# Editing an antibody against a phosphopantetheine-binding protein

The target is a phosphopantetheine-binding protein from Actinomycetes, or one domain of it: MADDSSQVSSDGELADRVARIWRDVLNAHDRSAQATFFDLGGQSIAAVRIAGRVEDELGIQVDVGMLFEDSDLDGFTRHVRAMAGQSDAPAAGA

The starting antibody Fv is: VH: QVQLVQSGAEVKKPGASVKVSCKAFGYTFTRHFIHWVRQAPGQGLEWVGWILPRRGRINYAQKFQGRVTMTRDTSISTAYMELSRLRSDDTAVYYCARFPDGIVALGIWGQGTMVTVSS VL: DIQMTQSPSSVSASVGDRVTIACRASESVESLLNWYQQRPGKAPQLLIYAASNLQSGVPSRFSGSGSGTDFTLTINSLQPEDFATYYCQQYYFNSYTFGGGTKLEIK

Here is the predicted structure of the unmutated complex.
Amino acid sequence: MADDSSQVSSDGELADRVARIWRDVLNAHDRSAQATFFDLGGQSIAAVRIAGRVEDELGIQVDVGMLFEDSDLDGFTRHVRAMAGQSDAPAAGA
Amino acid sequence: QVQLVQSGAEVKKPGASVKVSCKAFGYTFTRHFIHWVRQAPGQGLEWVGWILPRRGRINYAQKFQGRVTMTRDTSISTAYMELSRLRSDDTAVYYCARFPDGIVALGIWGQGTMVTVSS
Amino acid sequence: DIQMTQSPSSVSASVGDRVTIACRASESVESLLNWYQQRPGKAPQLLIYAASNLQSGVPSRFSGSGSGTDFTLTINSLQPEDFATYYCQQYYFNSYTFGGGTKLEIK
Repeated sequence: MADDSSQVSSDGELADRVARIWRDVLNAHDRSAQATFFDLGGQSIAAVRIAGRVEDELGIQVDVGMLFEDSDLDGFTRHVRAMAGQSDAPAAGA
Repeated sequence: QVQLVQSGAEVKKPGASVKVSCKAFGYTFTRHFIHWVRQAPGQGLEWVGWILPRRGRINYAQKFQGRVTMTRDTSISTAYMELSRLRSDDTAVYYCARFPDGIVALGIWGQGTMVTVSS
Repeated sequence: DIQMTQSPSSVSASVGDRVTIACRASESVESLLNWYQQRPGKAPQLLIYAASNLQSGVPSRFSGSGSGTDFTLTINSLQPEDFATYYCQQYYFNSYTFGGGTKLEIK
């Protein structure tokens, strides 16, 4: 059973993995963290791919439509964290 | 609950401009695209463009570049589409629309605004 | 902007028939394709999103299939309310191009 120290480590690891997915899909490895989804040339297919990779790699379902709010990486990471809290809801028997 | 309500019908002469409004209800206006789609009488649907109200970011169909301007007033949750240098073939019903939550598709539509361009 | 071609432009059919409507994109849109129904004098209504997913409240007699450039909407066992015009729309890019429409008329 995971403890609170595991959650803190997972939050940092989560942000790093979200950032990697974001930068890979948007081809944004050398771009400002303040650049938004559409500043980075995001299109609908990119939003679907980001959401799909977050689900596939992190087990977190995210709202594809949130990417169209034109967030930067920090905004998207906050959304993924919020959705991770919903995915961790007690349906799994905590 | 989520609703888009458009301004009333307009009659314009060639060369004039028209500005159609779309007022949003029941959701956070700044977080969702407003798309504009038109339909000439007896014709198909034609995508005009979208605006993302938070920053006013726009994307116009190439056909309308230079004649269409999409704006918004976030204080009254209202999007606008202005079409200038009107011609008779701009006669159409103009719809605003947005995505429902979780779906990338135009699932929520305004009632439409008829714009008639005649001399 | 990407081109979306629907065929046929119109079709006559009877209640109870099966009808298929085709949509072709000028380049691949993967599965990022929507279908809409429009009854005369009404705004369009979403039927199918992401090529094959039925929108909430849409009867199961509607189905969508395809990927890449070629897509199909199928209506099994037509009902009187299904006589309308149907549009496909791609959303792979940030431009949201519609097909030209297919009018389904009662025979």

Numbering is sequential along each chain. Antibody residues carry VH or VL, and unmarked residues are the target's.

The largely helical site combines nonpolar Phe38, Ile45, Val48, Val64 and Phe68 with polar Gln43 and Ser44, acidic Asp39, Glu69 and Asp70, and basic Arg49. All structures and outcomes here are predicted, so real binding may differ. Each step edits the template, the best design so far, and only an improvement is carried forward.

## Around Phe68, Gln43 and Ser44

Problem 1. VH Arg54 hydrogen-bonds to Asp70's backbone, VH Phe99 touches Phe68, VL Tyr92 lies against Ile45 with their backbones hydrogen-bonded, and VL Tyr96 hydrogen-bonds to Ser44. What follows from VH Arg54→Tyr and Phe99→Tyr with VL Tyr92→Arg and Tyr96→Gln?

Solution. Computed binding goes down. The model cannot place the antibody reliably, so contacts offer no explanation.

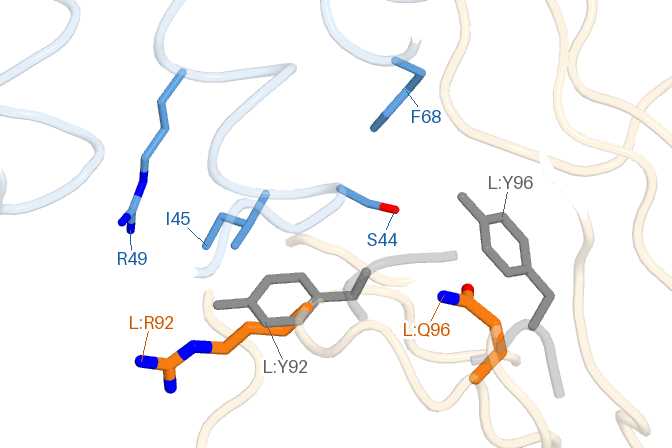
VL Tyr92→Arg and Tyr96→Gln near Ser44 and Ile45, with old side chains gray, new ones orange and target residues blue. Only one of the repeated predictions is pictured each time, with dashes for its possible hydrogen bonds; the description keeps to bonds found in a majority of the models.

Problem 2. VH Val104 rests against Val64 and Phe68. What does VH Val104→Leu do?

Solution. Computed binding goes up, and this variant becomes the template. Leucine keeps the same partners, and its longer side chain probably fills the nonpolar space more fully.

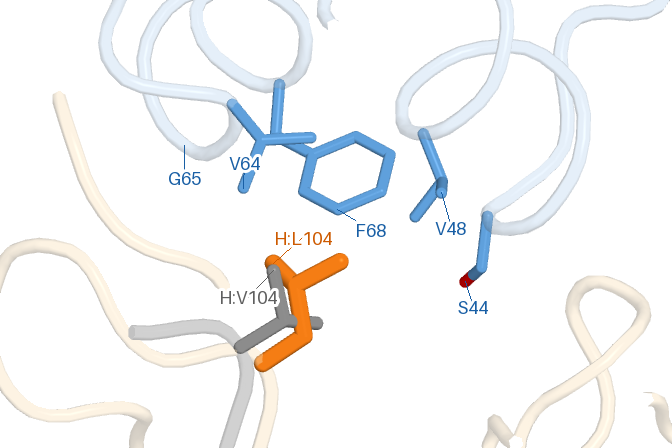
VH Val104→Leu beside Val48, Val64 and Phe68.

Problem 3. VL Phe93 leans on Gln43. How does VL Phe93→Asp fare?

Solution. Computed binding holds about level, so the template stays. Aspartate only grazes Gln43, VL Tyr91 settles against Ser44, and VL Asn94 loses its hydrogen bond to Ser44's backbone. The ring appears dispensable.

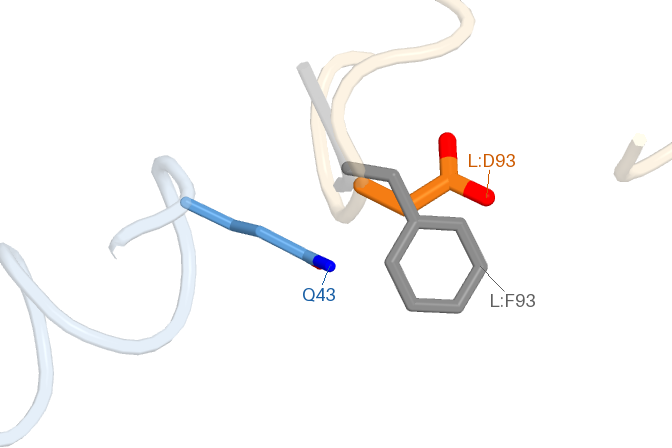
VL Phe93→Asp beside Gln43.

Problem 4. VH Leu104 contacts Val64 and Phe68. What happens with VH Leu104→Ala?

Solution. The variant is far less likely to bind, by the model, and has no dependable position on the target. Alanine is probably too short to cover these nonpolar residues.

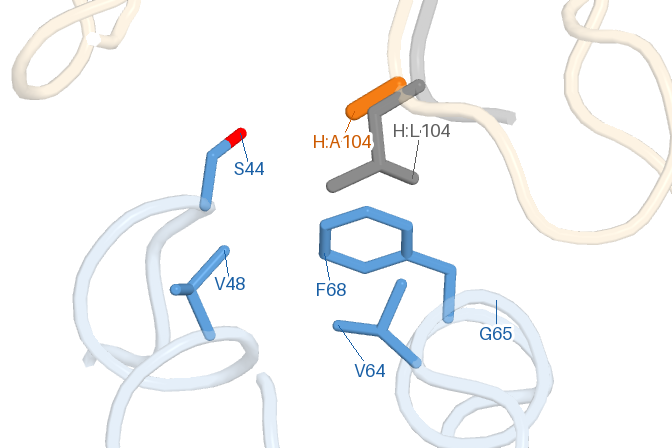
VH Leu104→Ala near Val64 and Phe68, overlaid on the template's pose.

## Around Phe38 and Ile45

Problem 5. VH Arg57 touches Phe38, hydrogen-bonds to Thr36 and forms salt bridges with Asp39 and Asp70. VL Tyr91 and VL Tyr92 bond through their backbones to Ser44 and Ile45, respectively, while VL Asn94 bonds to the Gly42 and Ser44 backbones. What comes of VH Arg57→Lys with VL Tyr91→Phe, Tyr92→Leu and Asn94→Asp?

Solution. Computed binding drops sharply, leaving no reliable complex. Aspartate's side chain cannot donate hydrogen bonds as asparagine's does, and lysine offers fewer than arginine, but the cause is not isolated.

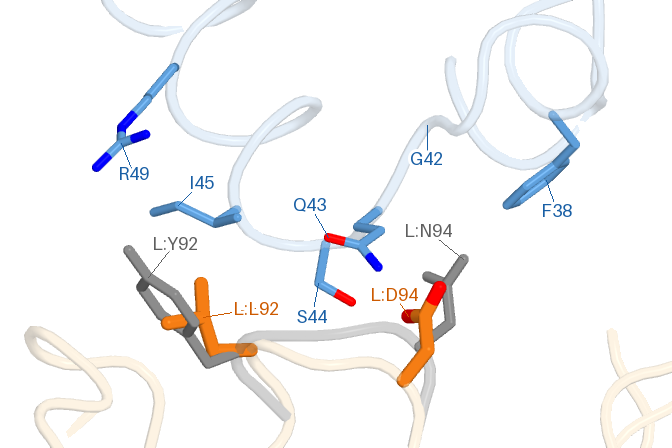
VL Asn94→Asp and Tyr92→Leu near Gly42, Ser44 and Ile45, overlaid on the template's pose.

Problem 6. VH Phe33 meets Phe38 and Phe68, VH Leu104 meets Val64 and Phe68, and VL Leu32 and VL Tyr92 both touch Ile45. How does the design respond to VH Phe33→Met and Leu104→Tyr with VL Leu32→Ala and Tyr92→Ser?

Solution. By the model, it is much less likely to bind, and its placement is uncertain. The smaller VL side chains may uncover Ile45, while tyrosine may crowd Val64.

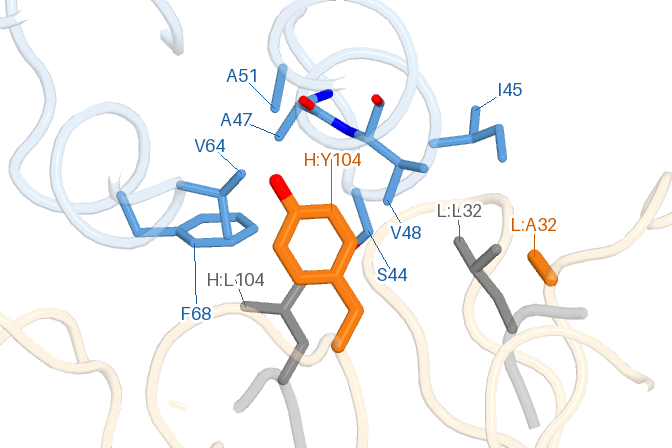
VH Leu104→Tyr and VL Leu32→Ala near Ile45, Val48, Val64 and Phe68.

## Around the charged residues

Problem 7. VH Leu52 contacts Phe38 and Asp70, and VH Arg55 skims Thr36, Asp39 and Asp70. VH Phe99 touches Phe68, and VL Tyr96 hydrogen-bonds to Ser44. What about VH Leu52→Asn, Arg55→His and Phe99→Glu with VL Tyr96→Arg?

Solution. Computed binding falls steeply, and no trustworthy arrangement emerges. Putting polar or charged groups against the target's phenylalanines is a plausible cost.

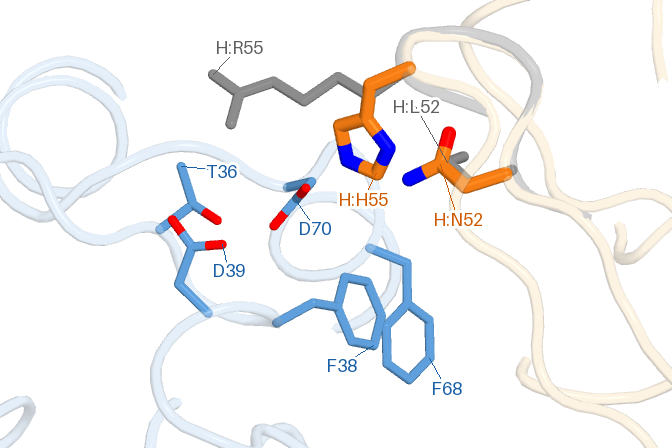
VH Arg55→His and Leu52→Asn near Phe38, Asp39 and Asp70, overlaid on the template's pose.

Problem 8. VH Arg31 forms a salt bridge with Glu69, VH Leu104 covers Val64 and Phe68, VL Tyr91 bonds to Ser44, and VL Tyr92 to Ile45. What results from VH Arg31→Ile and Leu104→Asn with VL Tyr91→Thr and Tyr92→Gln?

Solution. The model finds binding far less likely and settles on no clear structure. Both the lost charge near Glu69 and reduced nonpolar packing could contribute.

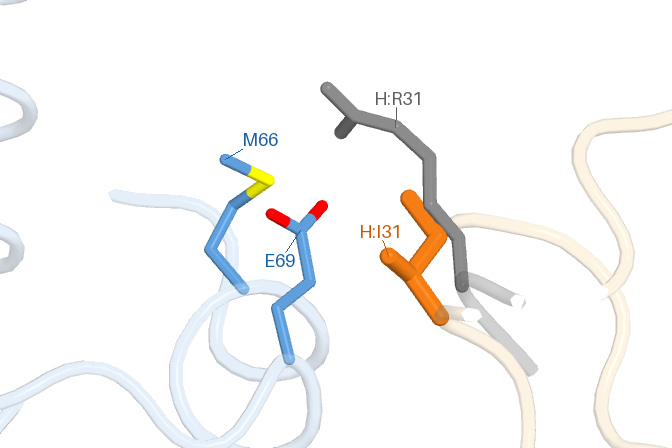
VH Arg31→Ile near Met66 and Glu69, overlaid on the template's pose.

Problem 9. VH Arg31 pairs with Glu69, VH Trp50 and VH Leu52 touch Phe38, and VH Gly102 brushes Asp63 and Val64. What do VH Arg31→Lys, Trp50→Lys, Leu52→Trp and Gly102→His do together?

Solution. Computed binding goes far down, with the geometry unresolved. A charge beside Phe38 may be unfavorable, and the added bulk elsewhere may not fit.

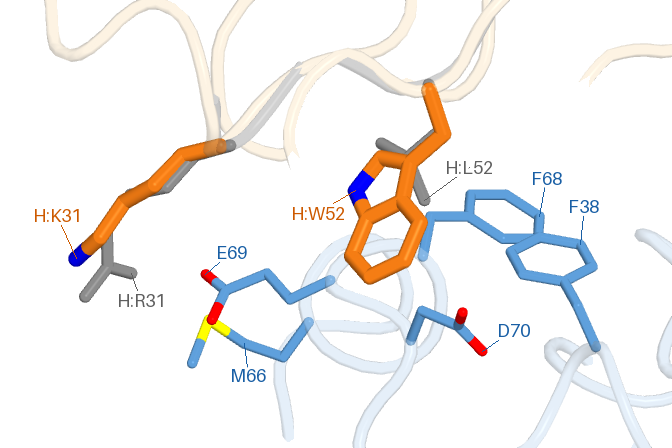
VH Leu52→Trp and Arg31→Lys near Phe38, Glu69 and Asp70, overlaid on the template's pose.

Problem 10. VL Glu30 forms a salt bridge with Arg49. What is the effect of VL Glu30→Pro?

Solution. This edit alone makes binding much less likely, by the model, which yields no dependable complex. Proline removes the charge and restricts the backbone, and either could be responsible.

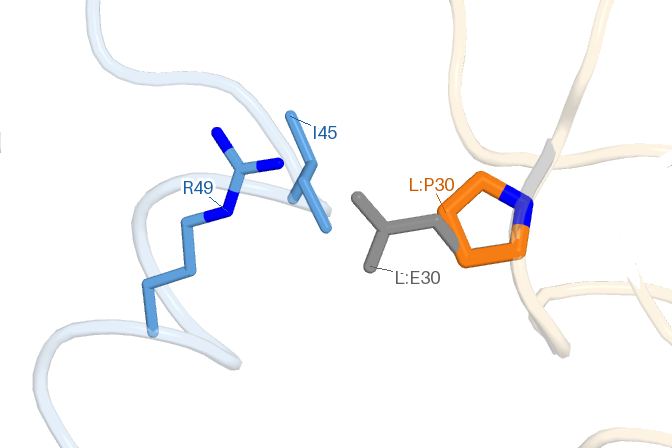
VL Glu30→Pro near Ile45 and Arg49, overlaid on the template's pose.

Problem 11. VH Phe33 contacts Phe38 and Phe68, VL Glu30 pairs with Arg49, VL Tyr92 meets Ile45, and VL Asn94 bonds to Gly42 and Ser44. How do VH Phe33→Leu and VL Glu30→Arg, Tyr92→Leu and Asn94→Asp fare?

Solution. There is a large fall in computed binding, without a reliable placement. Repulsion between the new arginine and Arg49 is one possible cause.

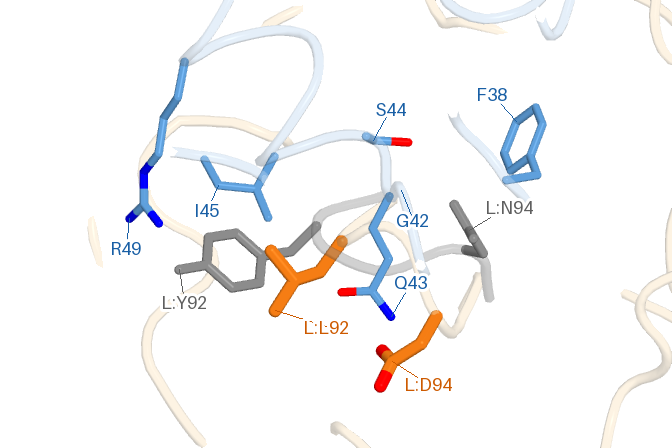
VL Asn94→Asp and Tyr92→Leu near Gln43, Ser44 and Ile45, overlaid on the template's pose.

Problem 12. VH Arg31 pairs with Glu69, whose backbone hydrogen-bonds to VH Arg54 in this template. VH Arg57 pairs with Asp39 and Asp70, and VL Tyr92 touches Ile45. What follows from VH Arg31→Gln, Arg54→Tyr and Arg57→Thr with VL Tyr92→Phe?

Solution. Computed binding drops heavily, and the antibody's position is unclear. Stripping positive charge from loops facing acidic residues probably contributes.

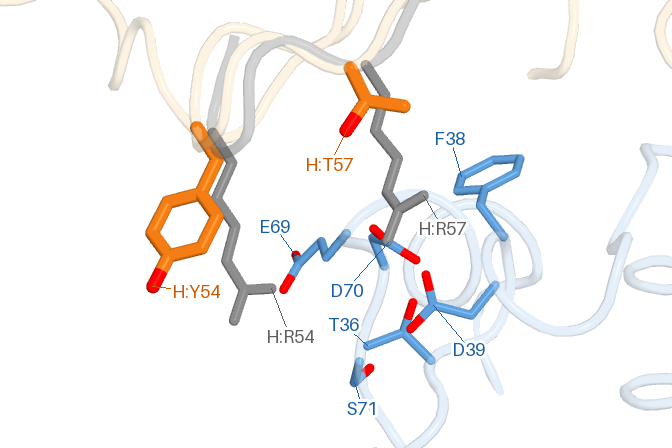
VH Arg54→Tyr and Arg57→Thr near Asp39, Glu69 and Asp70, overlaid on the template's pose.

## Around Phe38, Phe68 and Glu69

Problem 13. VH Arg31 and VH Arg54 engage Glu69, VH Phe33 contacts Phe38 and Phe68, and VL Phe93 touches Gln43. What happens with VH Arg31→Lys, Phe33→Leu and Arg54→Lys plus VL Phe93→Asp?

Solution. Computed binding goes up greatly, and all four edits enter the template. VH Leu33 touches the same phenylalanines, VH Lys54 keeps the backbone bond, and VH Lys31 touches Glu69 without the salt bridge. VL Asp93 hardly reaches Gln43, VL Tyr91 gains packing against Ser44, VL Asn94 loses its hydrogen bonds, and VH Arg57 loses its packing against Asp70.

These contacts do not explain the gain. Leucine may fit the rings better, but only the VL edit has been tried alone, with little effect.

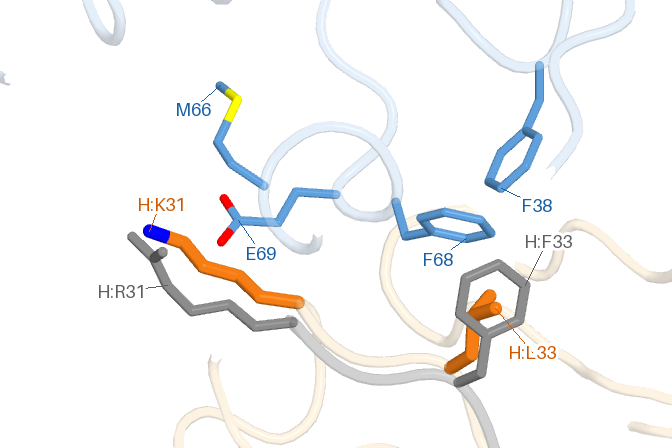
VH Phe33→Leu and Arg31→Lys near Phe38, Phe68 and Glu69.

Problem 14. VH Leu33 sits against Phe38 and Phe68. What does VH Leu33→Lys do?

Solution. By the model, the variant is far less likely to bind. Lysine keeps Phe68 but loses Phe38, while VH Lys54 loses its bond to Glu69 and VL Asn94 its contact with Gln43. This aromatic patch probably tolerates a charge poorly.

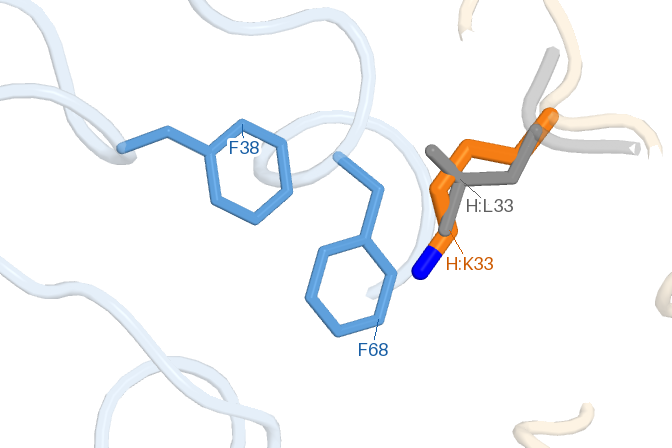
VH Leu33→Lys beside Phe38 and Phe68.

Problem 15. VH Lys54 hydrogen-bonds to Glu69's backbone. How does VH Lys54→Ala compare?

Solution. Computed binding is essentially unchanged, and the template keeps lysine. Alanine makes no lasting contact, while the VL Asn94 backbone gains a hydrogen bond to Gln43. The bond to Glu69 seems to add little.

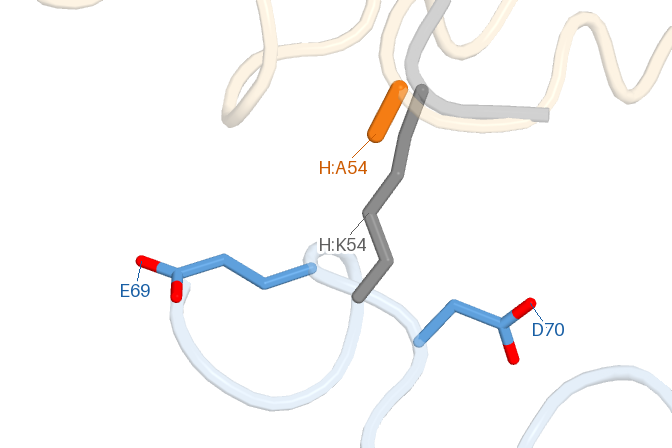
VH Lys54→Ala near Glu69 and Asp70.

Problem 16. VH Leu52 touches Phe38 and Asp70, VL Tyr91 and VL Tyr92 pack and bond with Ser44 and Ile45, respectively, and VL Asp93 grazes Gln43. What comes of VH Leu52→Ile with VL Tyr91→Phe, Tyr92→Asn and Asp93→Pro?

Solution. Computed binding goes down sharply. New contacts appear, including VH Ile52 with Glu69 and VL Pro93 with Gln43, and VL Phe91 still holds Ser44. However, VL Asn92 lacks the backbone bond to Ile45, VH Leu33 loses Phe38, and VH Lys54 loses its bond to Glu69. Proline may distort the VL loop, though no edit is isolated.

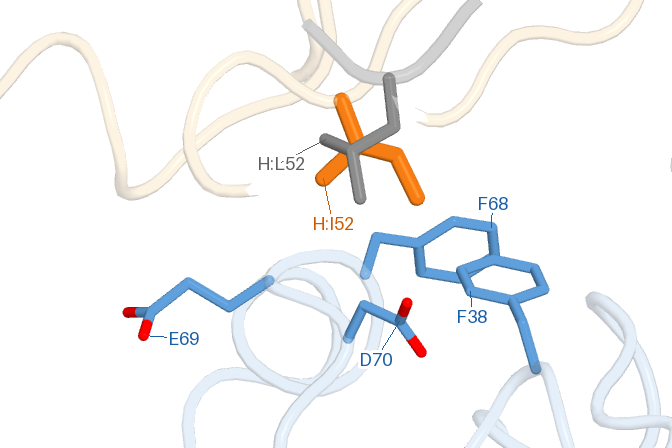
VH Leu52→Ile near Phe38, Glu69 and Asp70.

## The whole interface

The best design comes from step 13 and is, by the model, far more likely to bind than the start. It carries VH Arg31→Lys, Phe33→Leu, Arg54→Lys and Val104→Leu with VL Phe93→Asp, and its interface is confidently predicted.

Its sequence is: VH: QVQLVQSGAEVKKPGASVKVSCKAFGYTFTKHLIHWVRQAPGQGLEWVGWILPKRGRINYAQKFQGRVTMTRDTSISTAYMELSRLRSDDTAVYYCARFPDGILALGIWGQGTMVTVSS VL: DIQMTQSPSSVSASVGDRVTIACRASESVESLLNWYQQRPGKAPQLLIYAASNLQSGVPSRFSGSGSGTDFTLTINSLQPEDFATYYCQQYYDNSYTFGGGTKLEIK

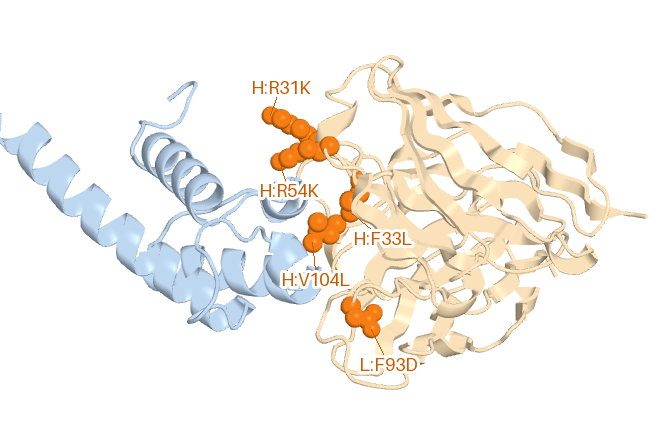
The final complex, with the target pale blue, the antibody pale orange and side chains that differ from the start as orange spheres.

The predictions favor nonpolar cover for Phe38, Val64 and Phe68. Single edits give the clearest evidence: leucine outperforms valine and alanine at VH 104, and lysine at VH 33. VH Trp50 and VH Leu52 add cover over Phe38.

They also favor complementary charges, with VL Glu30 facing Arg49 and, on evidence from combined edits only, VH Arg55 and VH Arg57 facing the acidic patch around Asp70. VL Tyr91 and VL Tyr92 supply packing and backbone bonds at Ser44 and Ile45. Every replacement of either accompanies lower computed binding, always alongside other edits.

VH 54 and VL 93 appear tolerant. The changes to avoid are a small side chain at VH 104, charge against the phenylalanines, and proline at VL 30.